Designing a minibinder against Schizosaccharomyces pombe Tum1

This site on Tum1, a probable 3-mercaptopyruvate sulfurtransferase from Schizosaccharomyces pombe, is built largely from loops and mixes nonpolar side chains with polar and charged ones. A binder has to cover the greasy parts while compensating any polar group it takes away from water. The starting point is an 80-residue minibinder.

Target sequence: MFSVGKKISFILPIKGVLQKLKDNAQKTVLLDATWYLPTDTKNGKKEYLESRLPGAQYFDIDEAKDHKNPLPHMLPPADEFASYVGKLGIDRNTNVIIYDRKGFFSSPRVFWTFKVFGHEHVFLFPNAFNAWKTEGLELETGEPRTPKPVVYEGAKLNKDLVASFDDIVKVIESPDAAGVHIVDARAHERFLGNVPESRPGLASGHIPTSINIPFTETTAAGITAPKPEEDLEKVFSSHGLTDKSVPIITSCGSGVTASVLFAALKECGFKDVRVYDESWSGYGKRANEDSSLLATGP

Starting binder sequence: DKYVRIRISGVDPELLRKFAEEVIRIAEKYGVKVEIYVDGDTIEITLRGLSEDTAEWLIFELRWLAYELGIKVEVEFRKE

Co-folded model of the target and the binder:
């Protein structure tokens, strides 16, 4: 007897990762997406150059972006995405398994980026280094392997996974008719408007109608992995997110932690989830100039 | 024993108190002991009873919180 309605998880345990790496029928590429705050003493590229999962390529969030846009971490144009990942040996049929050294922090951003450009064979590997060591497997050191570049065809931005400022305005202007939840992954005090923004010219507060779920509520301690699915469902339902068919837009400071919420929501079966890529970095400037765009408090 | 120490100065006292409250909540998440010392506009928070791996994860989460709140912090990890 076969199971009906069983969902397929894009979050892989080490056994699933090893299965895909052994599969001769379909190429698999591991991506190290490690990224740290500018104020951190660590650097993801430097750590990658010292050691990595065997054969892993580095995906640099600060390189694979829209260089014409002053906002941080904005999605690159589709042709630049294709060129970037093609140089890493990735084509449309490649299985892409993404990890970051913290576990479940920056890798969801890269996962979302692949999904946005139509790459369906993309997966997350949380807590990768600990899982690798526990399995008795060795890391790769020395000079990273040089991939053979390939052509990536068919990259096209999927607007169903990205929210624009205009999309946010439509929700604010007609919240009942829109029927969309805006979810803010930022720290609670930032959401409330109780602390100044670090950059001048950004309002303190949040998008009207939005709810606050700081992204760390969805992760295990240490940001090493997502919480188990049943715990994630409790987190979302405690914030009123129970109807999996209601559209959700995630936001944060710059789009990185909003992607953590994106991955957690998709794992729980929410069907229509988008990331507001500009997040507060873009929105907060507009809200500083137009008070109708700004809410504060609970 | 091992400890993580955080020093913050020159921050609005109300913001400093809110930061300390969040640090206590994070420390409970990791199951570590918290000692807080306040001297004027300076706060020193010491977190004890942790492994090196726990310290690394704790430092990352604390730096993220400080970044989110616009607070500059000095963080150190030591073995005694």
């Amino acid at each position: 007897m076969f199971s009906v309605g069983k969902k397929i998880s894009f979050i892989l345990p080490i056994k699933g990762v090893l299965q895909k790496l052994k599969d001769n029928a379909q190429k698999t590429v591991l991506l190290d997406a490690t990224w740290y705050l500018p104020t951190d003493t660590k650097n993801g590229k430097k750590e990658y150059l010292e050691s990595r999962l065997p054969g892993a390529q580095y995906f640099d969030i600060d390189e694979a972006k829209d260089h014409k846009n002053p906002l941080p971490h904005m999605l690159p144009p589709a042709d630049e995405f294709a060129s970037y990942v093609g140089k890493l040996g990735i084509d449309r049929n490649t299985n892409v398994i993404i990890y970051d050294r913290k576990g479940f922090f920056s890798s969801p951003r890269v996962f979302w980026t692949f999904k946005v450009f139509g790459h369906e064979h993309v997966f997350l590997f949380p807590n990768a280094f600990n899982a690798w060591k526990t399995e008795g497997l060795e890391l790769e050191t020395g000079e990273p392997r040089t991939p053979k570049p390939v052509v990536y065809e068919g990259a096209k931005l999927n607007k169903d996974l990205v929210a624009s400022f205009d999309d946010i305005v439509k929700v604010i202007e007609s919240p009942d008719a829109a029927g969309v939840h805006i979810v803010d992954a930022r720290a609670h005090e930032r959401f409330l408007g109780n602390v100044p923004e670090s950059r001048p010219g950004l309002a303190s507060g949040h998008i009207p109608t939005s709810i606050n779920i700081p992204f760390t509520e969805t992760t295990a301690a240490g940001i090493t992995a997502p919480k188990p699915e049943e715990d994630l469902e409790k987190v979302f339902s405690s914030h009123g997110l129970t109807d999996k068919s209601v559209p959700i837009i995630t936001s944060c400071g710059s789009g990185v932690t909003a992607s953590v919420l994106f991955a957690a929501l998709k794992e729980c079966g929410f069907k229509d989830v988008r990331v507001y890529d500009e997040s507060w970095s873009g929105y907060g400037k507009r809200a500083n100039e137009d008070s109708s765009l700004l809410a504060t408090g609970p | 024993d091992k400890y993580v120490r955080i020093r913050i100065s020159g921050v609005d006292p109300e913001l400093l108190r809110k930061f300390a409250e969040e640090v206590i909540r994070i420390a409970e998440k990791y199951g570590v002991k918290v000692e807080i010392y306040v001297d004027g506009d300076t706060i020193e928070i010491t977190l004890r009873g942790l492994s090196e791996d726990t310290a690394e994860w704790l430092i990352f989460e604390l730096r993220w919180l400080a970044y989110e709140l616009g607070i500059k912090v000095e963080v150190e990890f030591r073995k005694e």

All structures here are predicted, and every binding outcome is computed from them rather than measured.

The first candidate makes E22M+Y67W, in the binder's first and second helices. The starting design has no reliable placement on the target, so neither old residue has assignable contacts. The candidate ranks about the same and is no more firmly placed, leaving the start as the current lead.

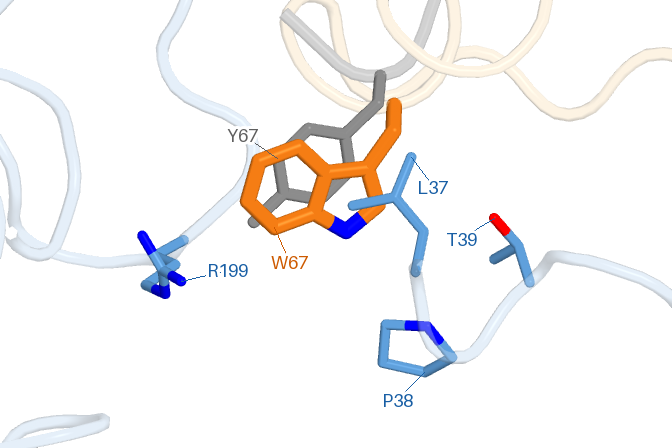
Y67W is shown near target L37, T39 and R199, with the old side chain gray, the new one orange and target residues blue. In every panel, a dashed line is a polar contact in that particular model; a bond that most other predictions lack is treated as absent in the text.

F60W+E68D enlarges an aromatic ring and shortens an acid in helix 2, again with no known partners. It ranks worse. Its position on the target is too uncertain to suggest why.

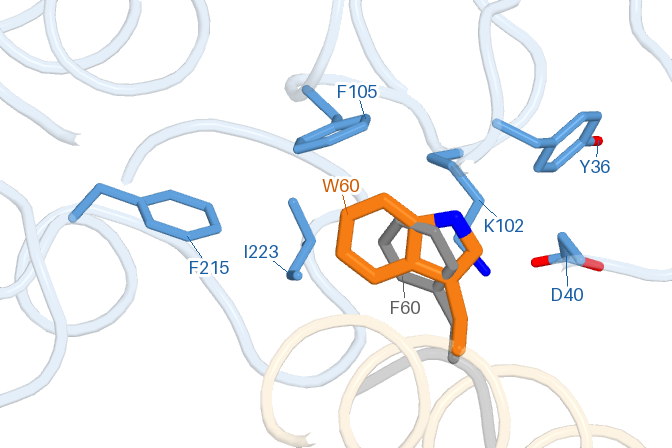
F60W is shown with target Y36, K102, F105 and I223.

E22R reverses a charge in helix 1 of the same unplaced design. This is predicted to weaken binding, and there is still no dependable pose to interpret.

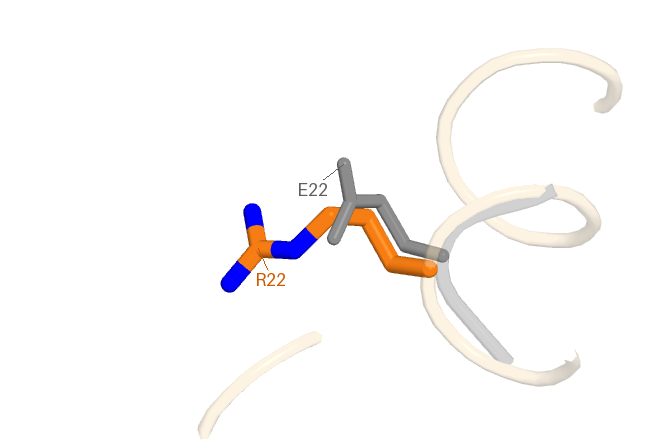
E22R is shown with the old binder laid onto the new pose and no target residue nearby.

K18R+K29R+E61Y swaps two helix 1 lysines for arginines and a helix 2 acid for tyrosine, none with established contacts. The candidate ranks far better and becomes the current lead. Binder R18 lies against target E189 and forms a salt bridge with it, Y61 rests on target T216, and R29 finds no lasting partner. An aromatic ring is plausibly easier to bury against threonine than a carboxylate, but the three substitutions arrive together and none can take sole credit.

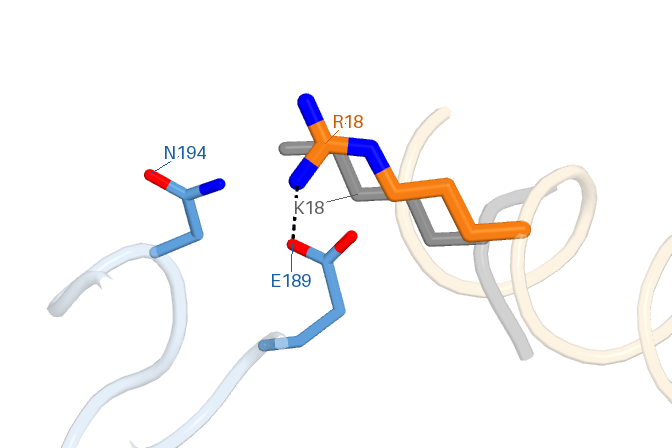
K18R is shown with target E189 and N194.

R18K+E22L+R29K restores both lysines and puts a leucine between them. Of the old residues, only R18 engages the target, at E189. Binding is predicted to weaken. K18 keeps the salt bridge and binder W57 gains contact with target I223, so the contacts do not explain the decline.

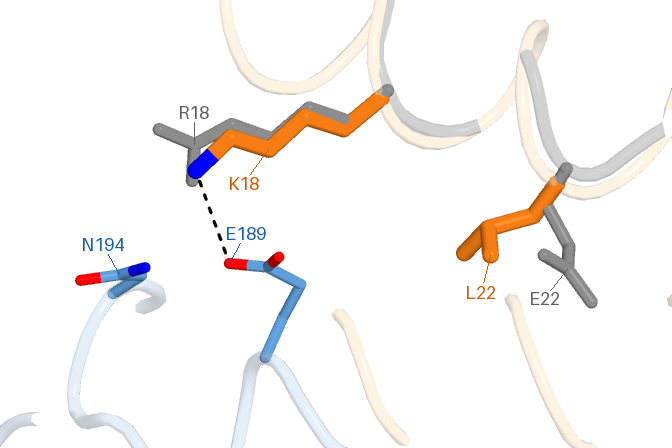
R18K+E22L is shown with target E189 and N194.

E44T+D53Y replaces two acids, in strand 3 and helix 2, neither in steady contact with the target. This candidate is predicted to bind more tightly and becomes the current lead. Y53 hydrogen-bonds to target N127 and T224 and lies against both, as well as N130. Binder Y30 and W57 also gain contact with target A221 and T224, respectively. Since T44 stays out of the interface, the tyrosine is the likelier contributor, though it is not tested alone here.

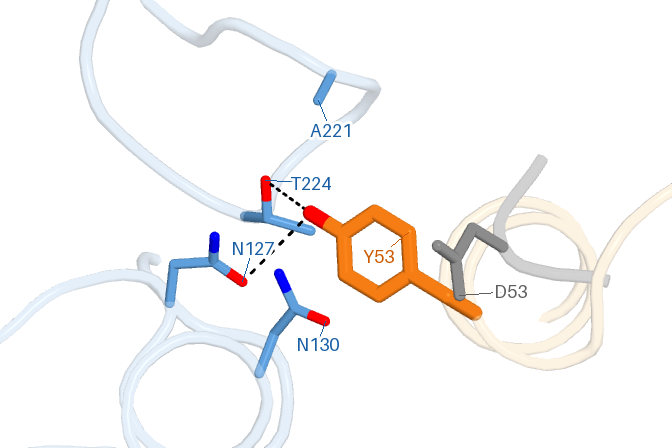
D53Y is shown with target N127, N130, A221 and T224.

D12N neutralizes a binder loop residue with no regular partner. The ranking holds level, and the substitution is not kept. N12 grazes target N194 and binder L15 meets target E189, while R18 and W64 lose their packing against target E189 and T216, respectively. These shifts may offset one another.

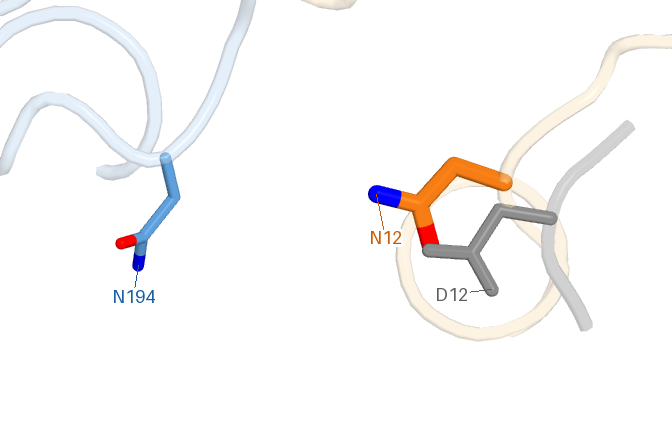
D12N is shown with target N194.

Y53N puts a small amide in place of the ring that touches target N127, N130 and T224. It ranks worse. N53 hydrogen-bonds only to N130, and new links from binder E56 to target K102 and from binder Y67 to target S198 do not make up the difference. This single substitution suggests that tyrosine's reach and broad surface matter here, beyond simply being able to hydrogen-bond.

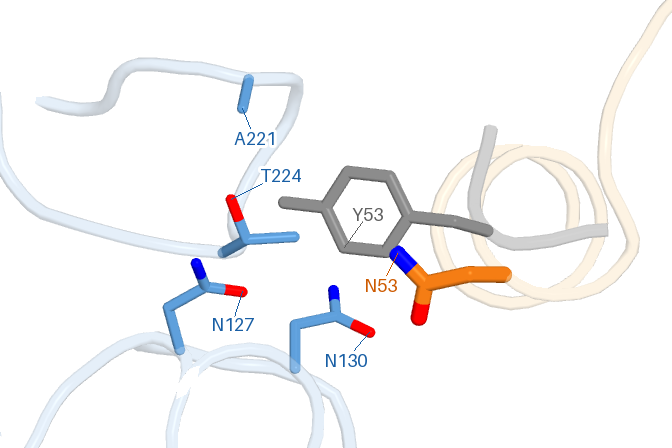
Y53N is shown with target N127, N130, A221 and T224.

R18K+D41G changes the partner of target E189 and a binder loop residue outside the interface. Predicted binding is about the same, so the current lead stays. K18 preserves the salt bridge, suggesting that either base serves. Binder L15 gains target E189 and E56 pairs with target K102, while Y53 loses target T224 and F60 loses K102.

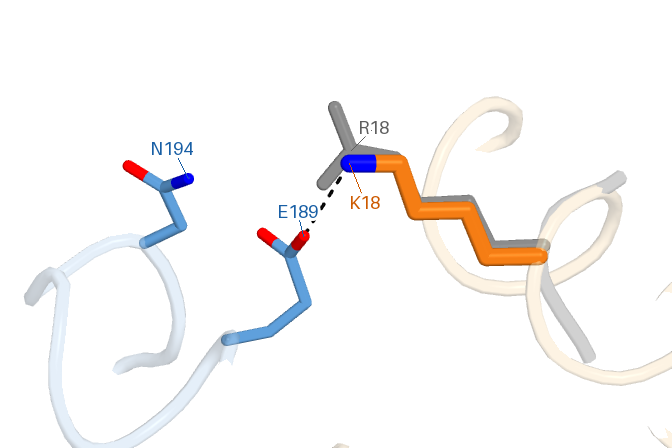
R18K is shown with target E189 and N194.

R18K+D39E+V75I combines the same exchange opposite target E189 with conservative changes at noncontacting positions in strands 2 and 4. It ranks level with the current lead and is set aside. Lysine again pairs with E189 and binder E56 with target K102, while neither strand residue engages the target.

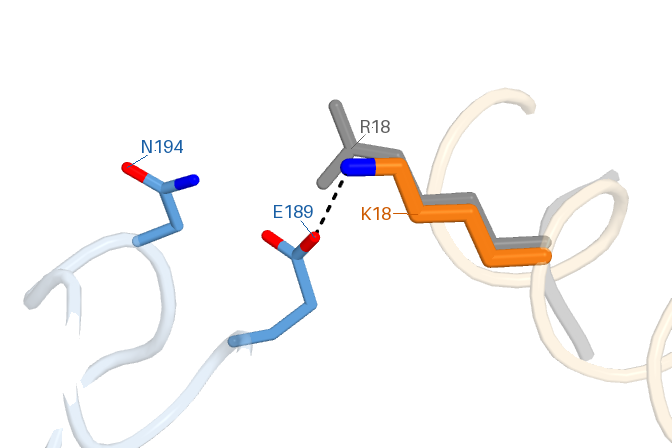
R18K appears beside target E189 and N194.

E14K+R18K+L69M reverses the charge of a helix 1 residue that has no steady partner and alters two that touch target E189, R18 and helix 2's L69. The candidate ranks slightly better and becomes the current lead. K18 holds the salt bridge, M69 only brushes target E189 and V195, K14 makes no lasting contact, and Y53 loses target T224. Extra positive charge on the helix facing E189 might help, but the contacts offer no clear explanation.

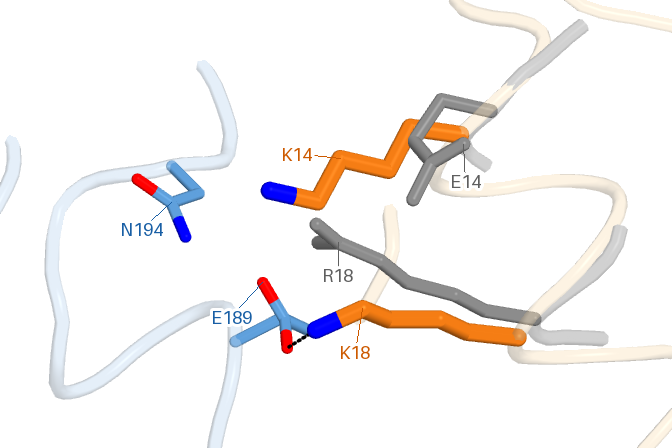
E14K+R18K is shown with target E189 and N194.

V32I+D39E lengthens a loop residue and a strand 2 residue, both outside the interface. Predicted binding is essentially unchanged, and neither is kept. The new side chains remain unengaged, while Y53 regains its hydrogen bond to target T224 and Y30 loses its packing against target A221.

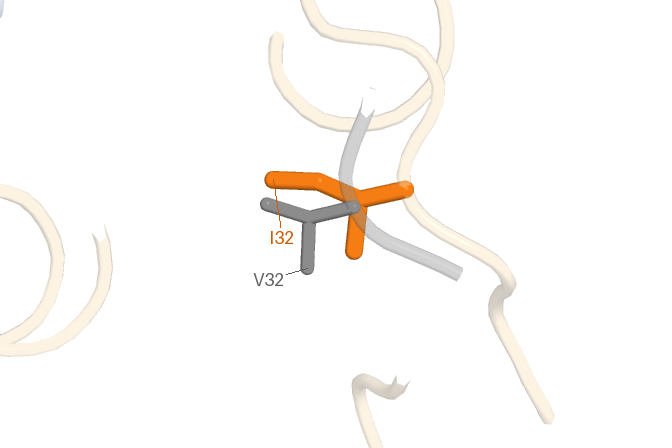
V32I is shown with no target residue close enough to draw.

S51D adds a charge at a binder loop position with no target partner. It ranks about the same and is not carried forward. D51 finds no partner either, and added packing of binder Y53, Y61 and M69 against target T224, G222 and E189, respectively, brings no evident benefit.

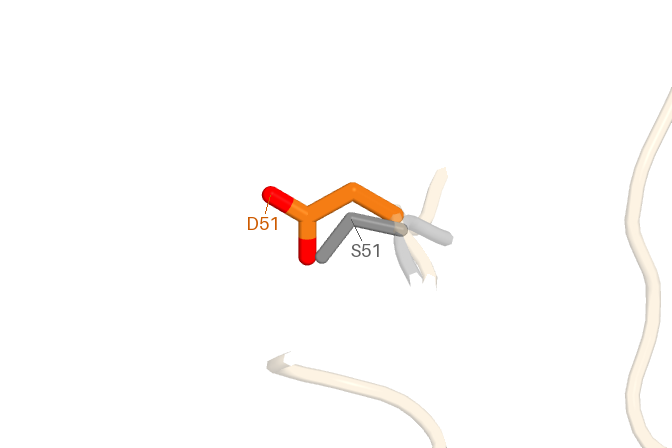
S51D is shown with no target residue nearby.

V11M+T42K+T46V alters one loop position and two in strand 3, none of which holds a target contact. The ranking hardly moves and the current lead stands, probably because the new side chains also stay clear of the interface.

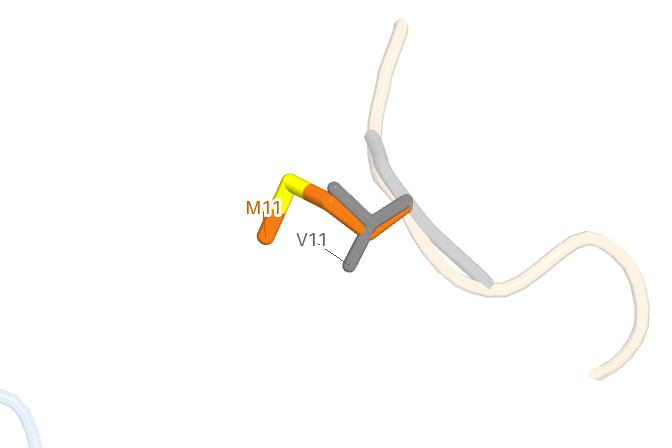
V11M is shown with no target residue in range.

D39E+V75I revisits the two noncontacting strand positions, now on their own. Predicted binding stays about the same, and the pair is dropped. Neither engages the target, consistent with mild changes away from the binding face.

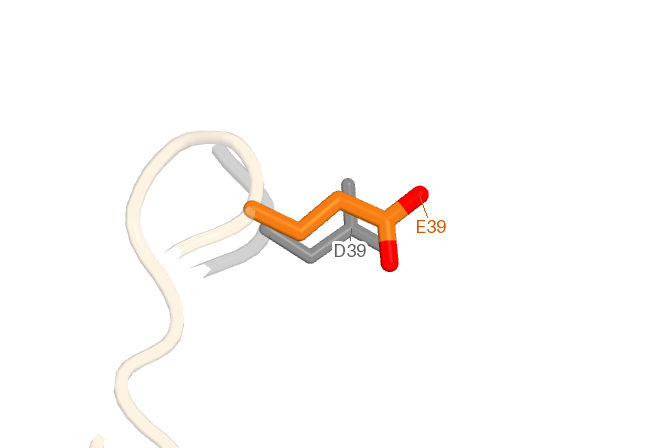
D39E is shown with no target residue close by.

The best design overall is the one produced by E14K+R18K+L69M. It ranks far better than the start and has a confidently predicted interface. With position 18 back at lysine, its net substitutions are E14K+K29R+E44T+D53Y+E61Y+L69M.

Final binder sequence: DKYVRIRISGVDPKLLRKFAEEVIRIAERYGVKVEIYVDGDTITITLRGLSEYTAEWLIFYLRWLAYEMGIKVEVEFRKE

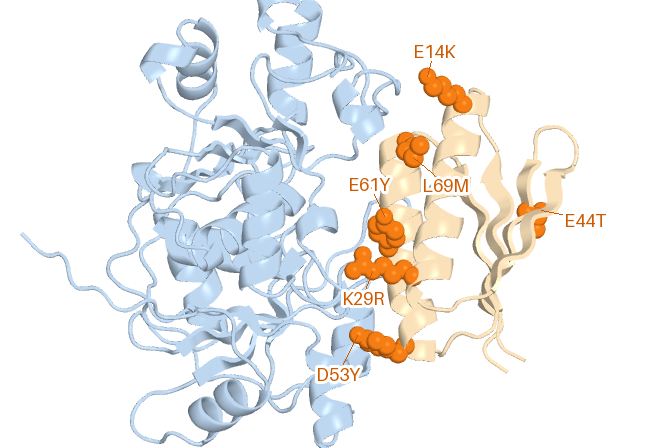
The final complex is shown with the target pale blue, the binder pale orange and side chains that differ from the start as orange spheres.

The predictions favor a binder that presents an aromatic face along helix 2. F60 sits against target Y36, K102, F105 and I223, and W64 against target L37, F105, A187, F215 and T216. Around them, W57 covers target A221, G222 and T224, Y61 meets target T216, and Y67 meets target L37 and T39. Y53, which hydrogen-bonds to target N127 and lies against N130, has the most direct support, since it outranks asparagine in a single substitution. The case for the others rests on modelled contacts or grouped substitutions.

The predictions also favor complementary charges around that face: lysine or arginine at binder position 18 for target E189, and acids at 56 and 68 for target K102 and R190. Helix 1 adds nonpolar L15 against target E189 and V195, and Y30, which hydrogen-bonds to the backbone of target A221. They argue against shrinking Y53 to asparagine and, less clearly, against E22R, F60W+E68D and R18K+E22L+R29K, whose losses are unexplained. Substitutions confined to strands and loops away from the interface make little predicted difference.